# Nanobody mutations against a Bacteroidota ribonuclease P protein

The target was the ribonuclease P protein component from Bacteroidota, possibly a single domain of it: MIRRYTFSKEERLTSATTITRLFESGHSLVAYPLKVVWMASPGEHPFPAQVAFAVSRRIFRRAVDRNLLKRRMREAWRLHKPSFYEACGENKVTLMVIYIAREPLPMIQIEKAMVSAINRISARKIP

The starting nanobody, numbered sequentially along the chain, was: EVQLVESGGGVVQPGGSLRLSCVASRILHETHDHAWYRQTPGNQRDWLATILPTLQYIYADSVKGRFTVSRDNAKNTVYLQMNSLRPEDTALYYCRDFREIYWGQGTLVTVSS

All structures and outcomes here are computed predictions, and no affinity was measured.

## 1. L52E

Leu52, in the binder's CDR2, packed against Phe47, Pro48 and Tyr85 of the target. With L52E, the binder was predicted to end up binding worse than the starting design, which remained the reference.

The mutant could not be placed reliably on the target. Two aromatic rings and a proline make a largely nonpolar surface, where a glutamate would probably have to shed water without finding a positive partner.

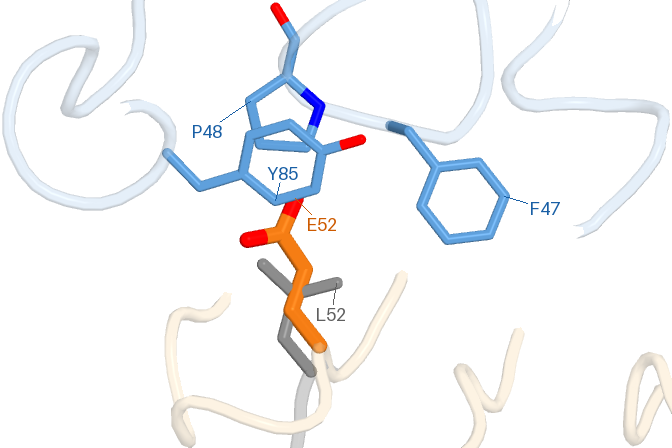
L52E laid onto the earlier design's pose near target Phe47, Pro48 and Tyr85, with the old side chain in gray, the new one in orange and target residues in blue. Here and below, any dashes link polar atoms that lie close in one sampled model; some don't hold up in repeat predictions, and the text doesn't count them.

## 2. I58R and R99Y

Ile58 in CDR2 lay against the target's Phe47 and Pro48, while Arg99 in CDR3 had no lasting contact. As a variant of the reference, the I58R and R99Y mutant was predicted to be a weaker binder, and it was set aside.

No dependable binding mode emerged. Replacing a compact hydrocarbon on the target's loop with a long, charged side chain was the likelier cause, although this pair alone could not separate the two mutations.

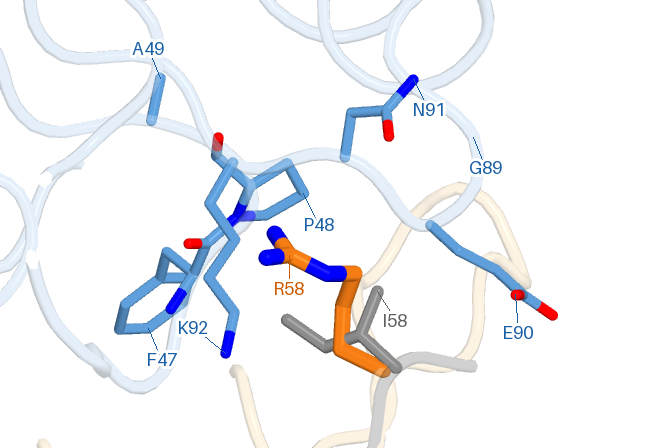
I58R overlaid on the earlier design's pose, with target Phe47, Pro48, Glu90 and Lys92 among the residues drawn.

## 3. I58L

This mutation exchanged binder Ile58, which rested on target Phe47 and Pro48, for its isomer leucine. Under I58L, the predicted affinity moved downward, so the reference kept isoleucine.

The position of the mutant on the target was uncertain. Leucine is about as large and as hydrophobic as isoleucine, but branches one carbon farther from the backbone. The result suggested that this site depended on shape as well as on nonpolar character.

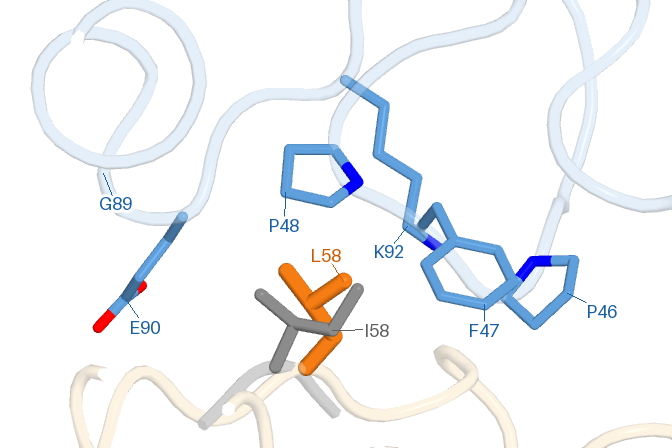
I58L with nearby target residues, including Pro46, Phe47 and Pro48.

## 4. P53I and R99Y

Pro53 in CDR2 touched Tyr5 near the target's N-terminus, and binder Arg99 made no consistent contact. What P53I and R99Y did to predicted binding was strengthen it, and this mutant became the reference.

Ile53 kept the contact with Tyr5 and also reached target Arg3. Tyr99 only grazed target Arg4 and Thr6, and binder Thr31 lost its packing on Arg4. Isoleucine may have covered more of the N-terminal segment, and removing Arg99 may have eased the approach to its arginines, but neither mutation could be credited alone. The presence of R99Y here did add to the suspicion that I58R had been the problem in the second mutant.

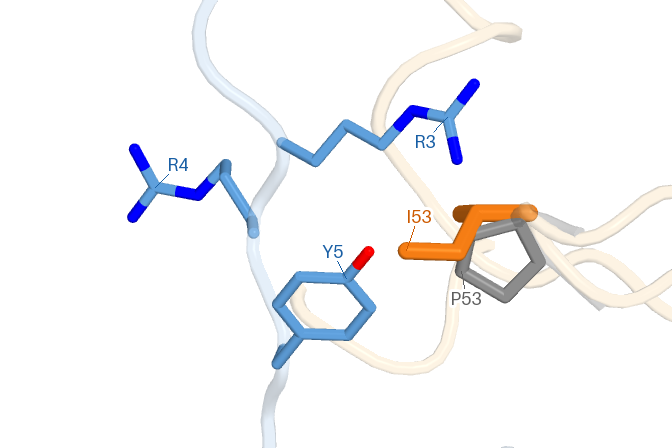
P53I beside target Arg3, Arg4 and Tyr5.

## 5. F98L

Phe98 in CDR3 packed against the target's Glu10, Pro46 and Phe47, spanning a helix and the neighboring loop. Binding to the target under F98L was predicted to be impaired, and the reference was unchanged.

The modelled complex was too uncertain to show new contacts. A broad, flat ring suits packing against proline and phenylalanine, and the smaller leucine probably could not cover all three target residues at once.

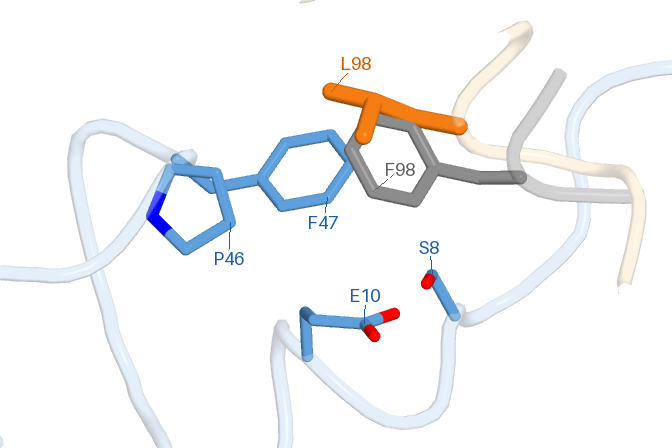
F98L with target Ser8, Glu10, Pro46 and Phe47.

## 6. E30I and Q56R

Glu30 in CDR1 had no regular partner on the target. Gln56 in CDR2 hydrogen-bonded to the backbone of target Tyr85, Glu86 and Gly89, and also packed on Tyr85. Once the binder underwent E30I and Q56R, its complex was expected to form less readily, and neither mutation was kept.

No arrangement of the two proteins was well supported. Glutamine's neutral amide suits the exposed backbone at the end of a helix, and the longer arginine may have overshot those partners. A contribution from E30I could not be excluded.

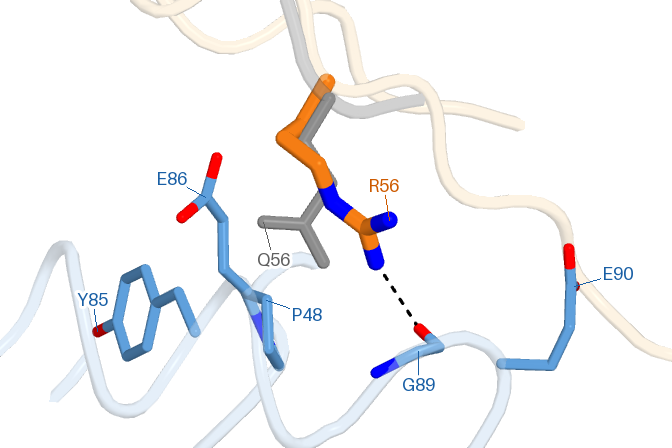
Q56R among target Pro48, Tyr85, Glu86, Gly89 and Glu90.

## 7. Y57T

Binder Tyr57 sat between two CDR2 contact residues, Gln56 and Ile58, without consistently touching the target itself. As for Y57T, the binder ended up binding better in the prediction, and the mutant took over as the reference.

Thr57 also stayed clear of the target, so contacts did not explain the gain. Threonine favors an extended backbone and might have steadied the strand that presented its two neighbors.

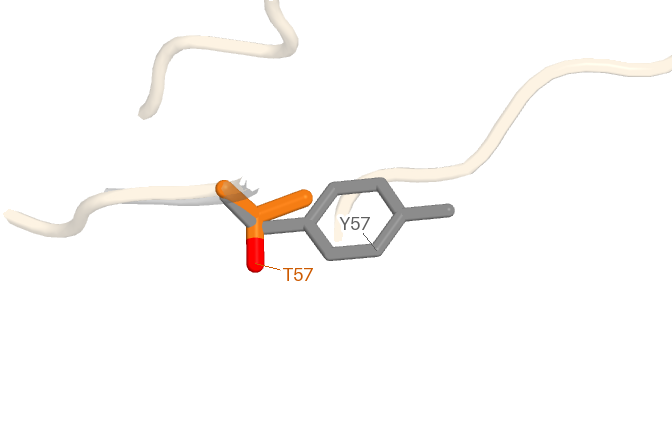
Y57T, with no target residue close enough to be drawn.

## 8. I58S and F98Y

Binder Ile58 covered target Phe47 and Pro48, and binder Phe98 lay on Glu10, Pro46 and Phe47. The mutant carrying I58S and F98Y was predicted to be a much weaker binder than the reference and was dropped.

The nanobody shifted on the target. Ser58 formed a hydrogen bond to target Lys92 in place of the old packing, and Tyr98 retained Glu10 and Phe47 but lost Pro46. Binder Trp47 also came off Lys92, and Gln56 stopped packing on Tyr85. Neither the new hydrogen bond nor the separation of binder Asp33 from the like-charged target Glu11 appeared to repay the lost nonpolar contact. How much each mutation contributed was unresolved.

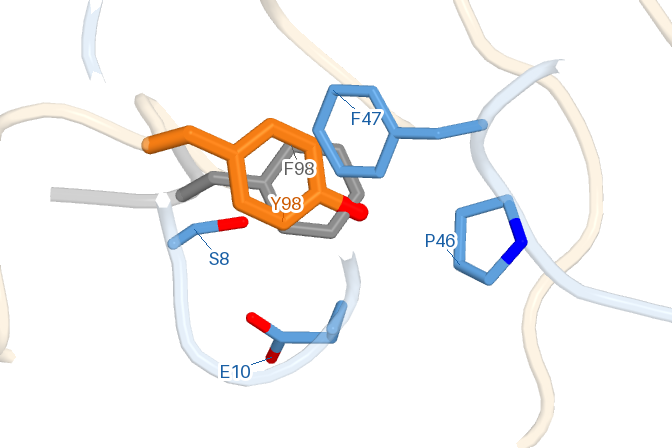
F98Y with target Ser8, Glu10, Pro46 and Phe47.

## 9. T50Y and Y99N

Thr50 in CDR2 made a hydrogen bond to the backbone of target Pro46, and binder Tyr99 by now rested on target Thr6. Under T50Y and Y99N, the computed affinity fell sharply, and the reference stood.

The prediction settled on no credible placement. Tyrosine carries its hydroxyl much farther out than threonine does, so it probably crowded the loop and could not make the same hydrogen bond. Asn99 may also have given up useful packing on Thr6.

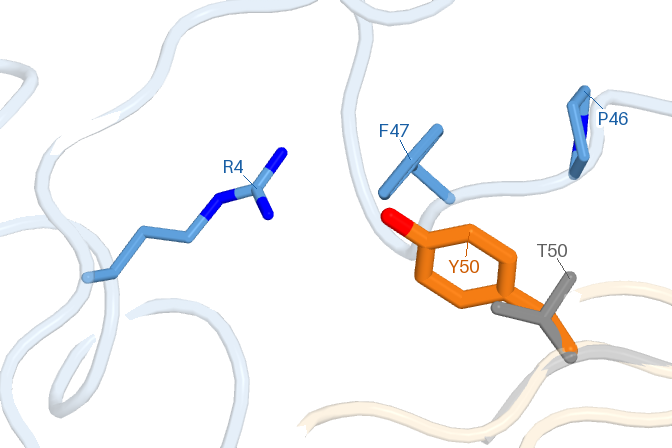
T50Y laid onto the earlier design's pose near target Arg4, Pro46 and Phe47.

## 10. I58Y

Here an aromatic ring replaced binder Ile58, the residue packed against target Phe47 and Pro48. The predicted effect of I58Y on binding was to weaken it greatly, and it was not carried forward.

The mutant had no trustworthy docking position. Although tyrosine often packs well on proline and phenylalanine, it was probably too bulky for this space. Together with I58L, this pointed to a close fit around isoleucine.

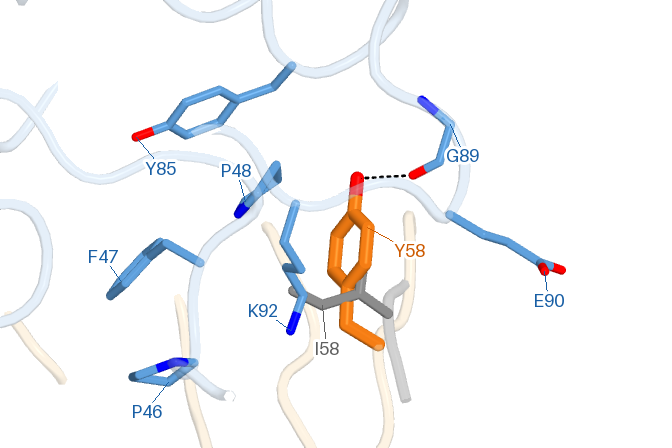
I58Y with target residues including Phe47, Pro48, Tyr85 and Lys92.

## 11. D33A and I58Y

Asp33 in CDR1 now formed a salt bridge with target Arg4 and packed on Phe47, while lying close to the like-charged Glu11. Binder Ile58 still contacted Phe47 and Pro48. Predicted binding under D33A and I58Y was severely impaired, leaving the reference as it was.

The way this mutant would bind remained unresolved. Alanine removed a possible repulsion, but also the charge needed for the salt bridge. Because I58Y alone had already caused a large predicted loss, the result showed only that D33A did not rescue it.

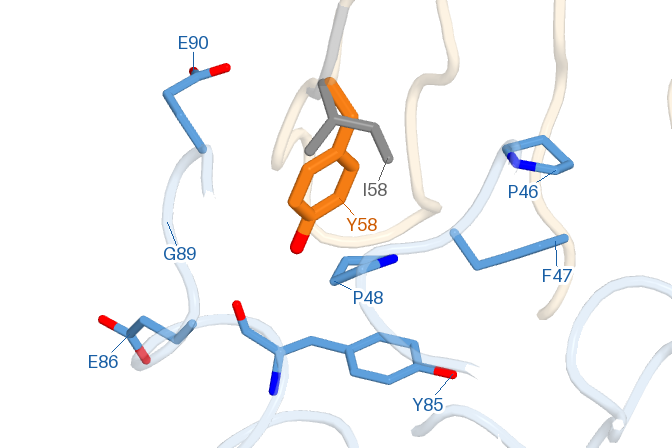
I58Y overlaid on the earlier design's pose, with target Pro46, Phe47, Pro48 and Tyr85 among the residues drawn.

## 12. L52P and Q56S

Binder Leu52 packed on target Phe47, Pro48 and Tyr85. Binder Gln56 also touched Tyr85 and hydrogen-bonded to the backbone there and at Glu86. With L52P and Q56S, the complex was expected to form far less readily, and both mutations were discarded.

No convincing bound structure was obtained. Proline could have distorted CDR2 while offering less surface than leucine, and serine was probably too short to reach the target's backbone. Either change could have accounted for the loss.

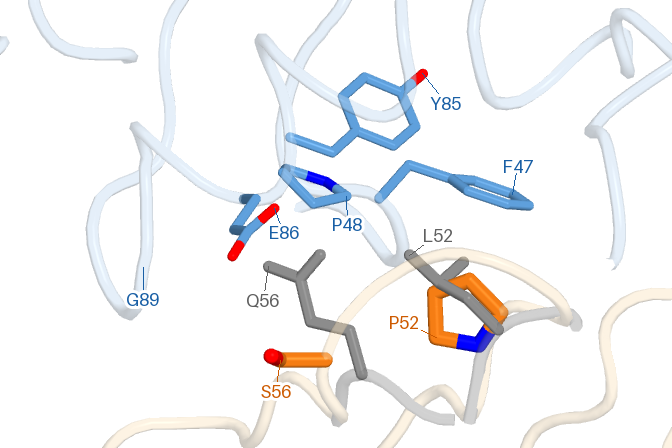
Q56S and L52P laid onto the earlier design's pose near target Phe47, Pro48, Tyr85, Glu86 and Gly89.

## 13. T50S and T54S

Binder Thr50 hydrogen-bonded to the backbone of target Pro46, and Thr54, also in CDR2, only brushed target Pro82. With T50S and T54S, the binder was predicted to end up binding better, and this mutant became the reference.

Ser50 preserved the hydrogen bond, while Ser54 had no persistent contact. Binder Ile58 extended its packing to Pro46, and the backbone of binder Tyr59 gained a hydrogen bond to target Lys92. Asp33 was no longer close to target Glu11, though Gln56 lost its packing on Tyr85 and its bond to Glu86. Removing two methyl groups may have let CDR2 settle more closely on the loop, but the mutations were not tested separately.

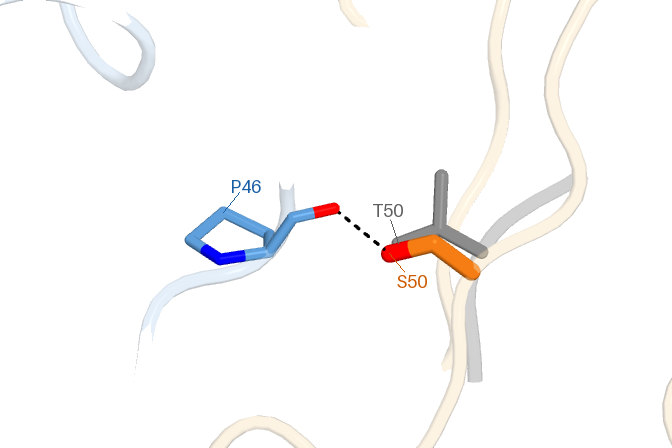
T50S beside target Pro46.

## 14. H32Y

His32 in the binder's CDR1 had no stable contact with the target. As a variant of the reference, H32Y was computed to be a weaker binder, so histidine stayed.

Tyr32 packed on target Ile2, and binder Leu52 regained a contact with Tyr85. These additions did not explain the decline. Histidine may have helped to shape CDR1 in a way that tyrosine could not.

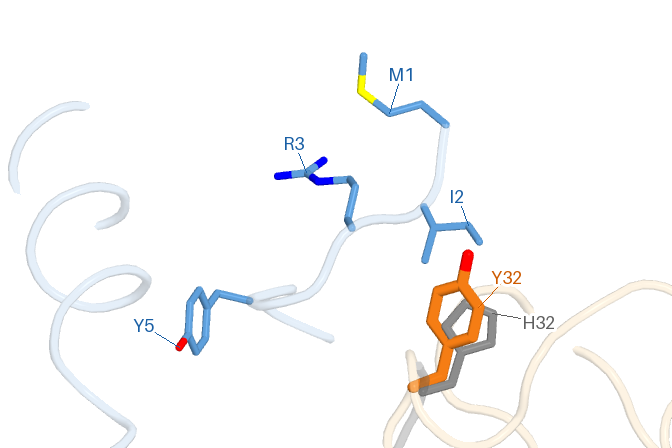
H32Y near target Met1, Ile2, Arg3 and Tyr5.

## 15. H32I

The same binder residue, His32, which lacked a regular target partner, was changed to isoleucine. Under H32I, the predicted affinity dropped steeply, and the mutation was not retained.

Ile32 made no lasting contact either, but the nanobody moved and its Arg96 lost the salt bridge to target Glu10. Since both an aromatic and an aliphatic replacement had lowered predicted binding, His32 probably acted indirectly, perhaps by supporting the loops that faced the target.

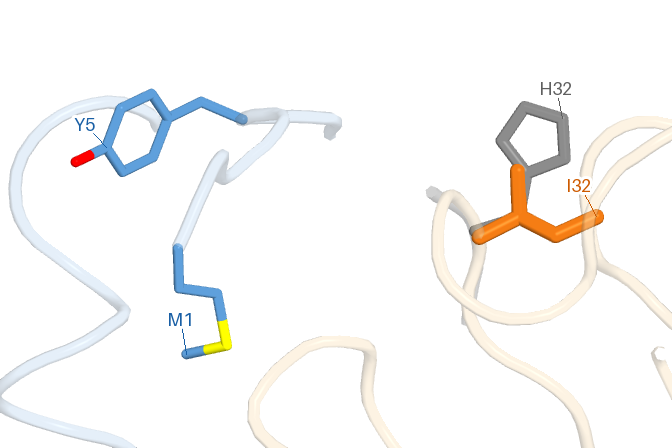
H32I near target Met1 and Tyr5.

## 16. I58R

Binder Ile58, now packed across target Pro46, Phe47 and Pro48, was replaced by arginine with no accompanying mutation. What I58R did to predicted binding was weaken it greatly, and the reference was retained.

The mutant could not be positioned with any certainty. Arginine probably fitted the nonpolar loop poorly, and the nearby target Glu90 evidently offered too little compensation. This supported the earlier suspicion that I58R was damaging by itself.

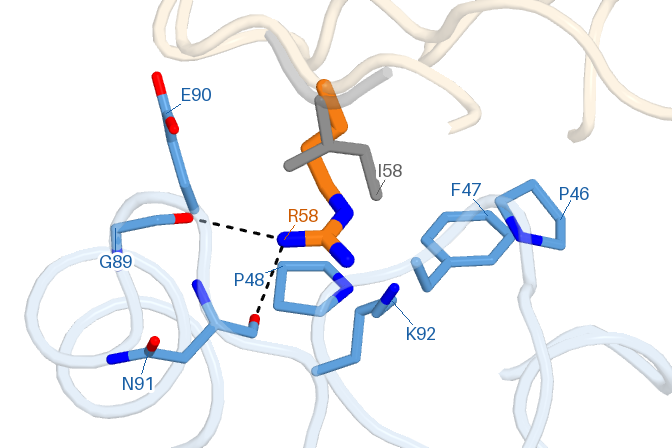
I58R with target residues including Pro46, Phe47, Pro48, Glu90 and Lys92.

## The final design and what the target favored

The best design overall was the reference from mutant 13, carrying T50S, P53I, T54S, Y57T and R99Y: EVQLVESGGGVVQPGGSLRLSCVASRILHETHDHAWYRQTPGNQRDWLASILISLQTIYADSVKGRFTVSRDNAKNTVYLQMNSLRPEDTALYYCRDFYEIYWGQGTLVTVSS

It was predicted to bind far better than the starting nanobody, with moderate confidence in the modelled interface. Of the five mutated residues, only Ser50 held a steady target contact in the final structure, so much of the predicted gain may have been indirect.

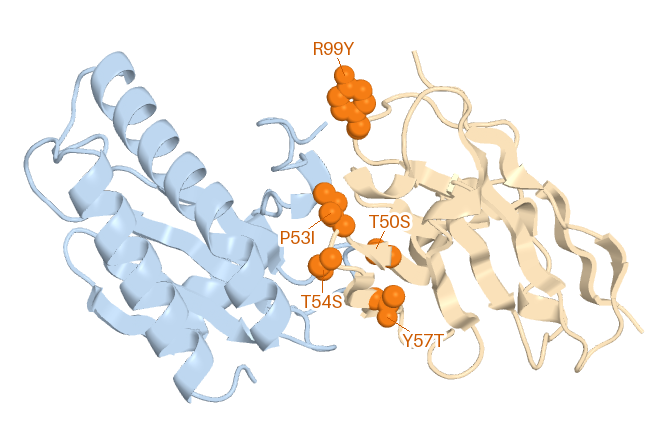
The whole final complex, with the target in pale blue, the binder in pale orange and the side chains that differ from the start as orange spheres.

The predictions favored close, mostly nonpolar coverage of the target's Pro46, Phe47 and Pro48. On the binder, that meant leucine at 52, phenylalanine at 98 and above all isoleucine at 58, where every replacement tried lowered predicted binding, including leucine. Asp33 added packing on Phe47, and framework Trp47 lay against target Glu44, His45, Pro46 and Lys92, although it was never mutated.

Around this core, the favored designs used a small hydroxyl side chain at 50 to reach the backbone of Pro46, and glutamine at 56 to reach the backbone of Tyr85 and Gly89. Binder Arg96 paired with target Glu10, and the backbones of binder Tyr59 and Asp61 bonded to target Lys92 and Glu44, respectively. Away from direct contact, histidine was preferred at 32 and threonine at 57.

The predictions argued against charge at 52 or 58, an aromatic ring at 58 and a smaller aliphatic residue at 98. Less certainly, because these changes came in pairs, they also disfavored bulk at 50, proline at 52 and a longer or shorter side chain at 56. New contacts with Ile2 or Lys92 were not enough by themselves, and the predicted gains came from mutants that left the core packing in place.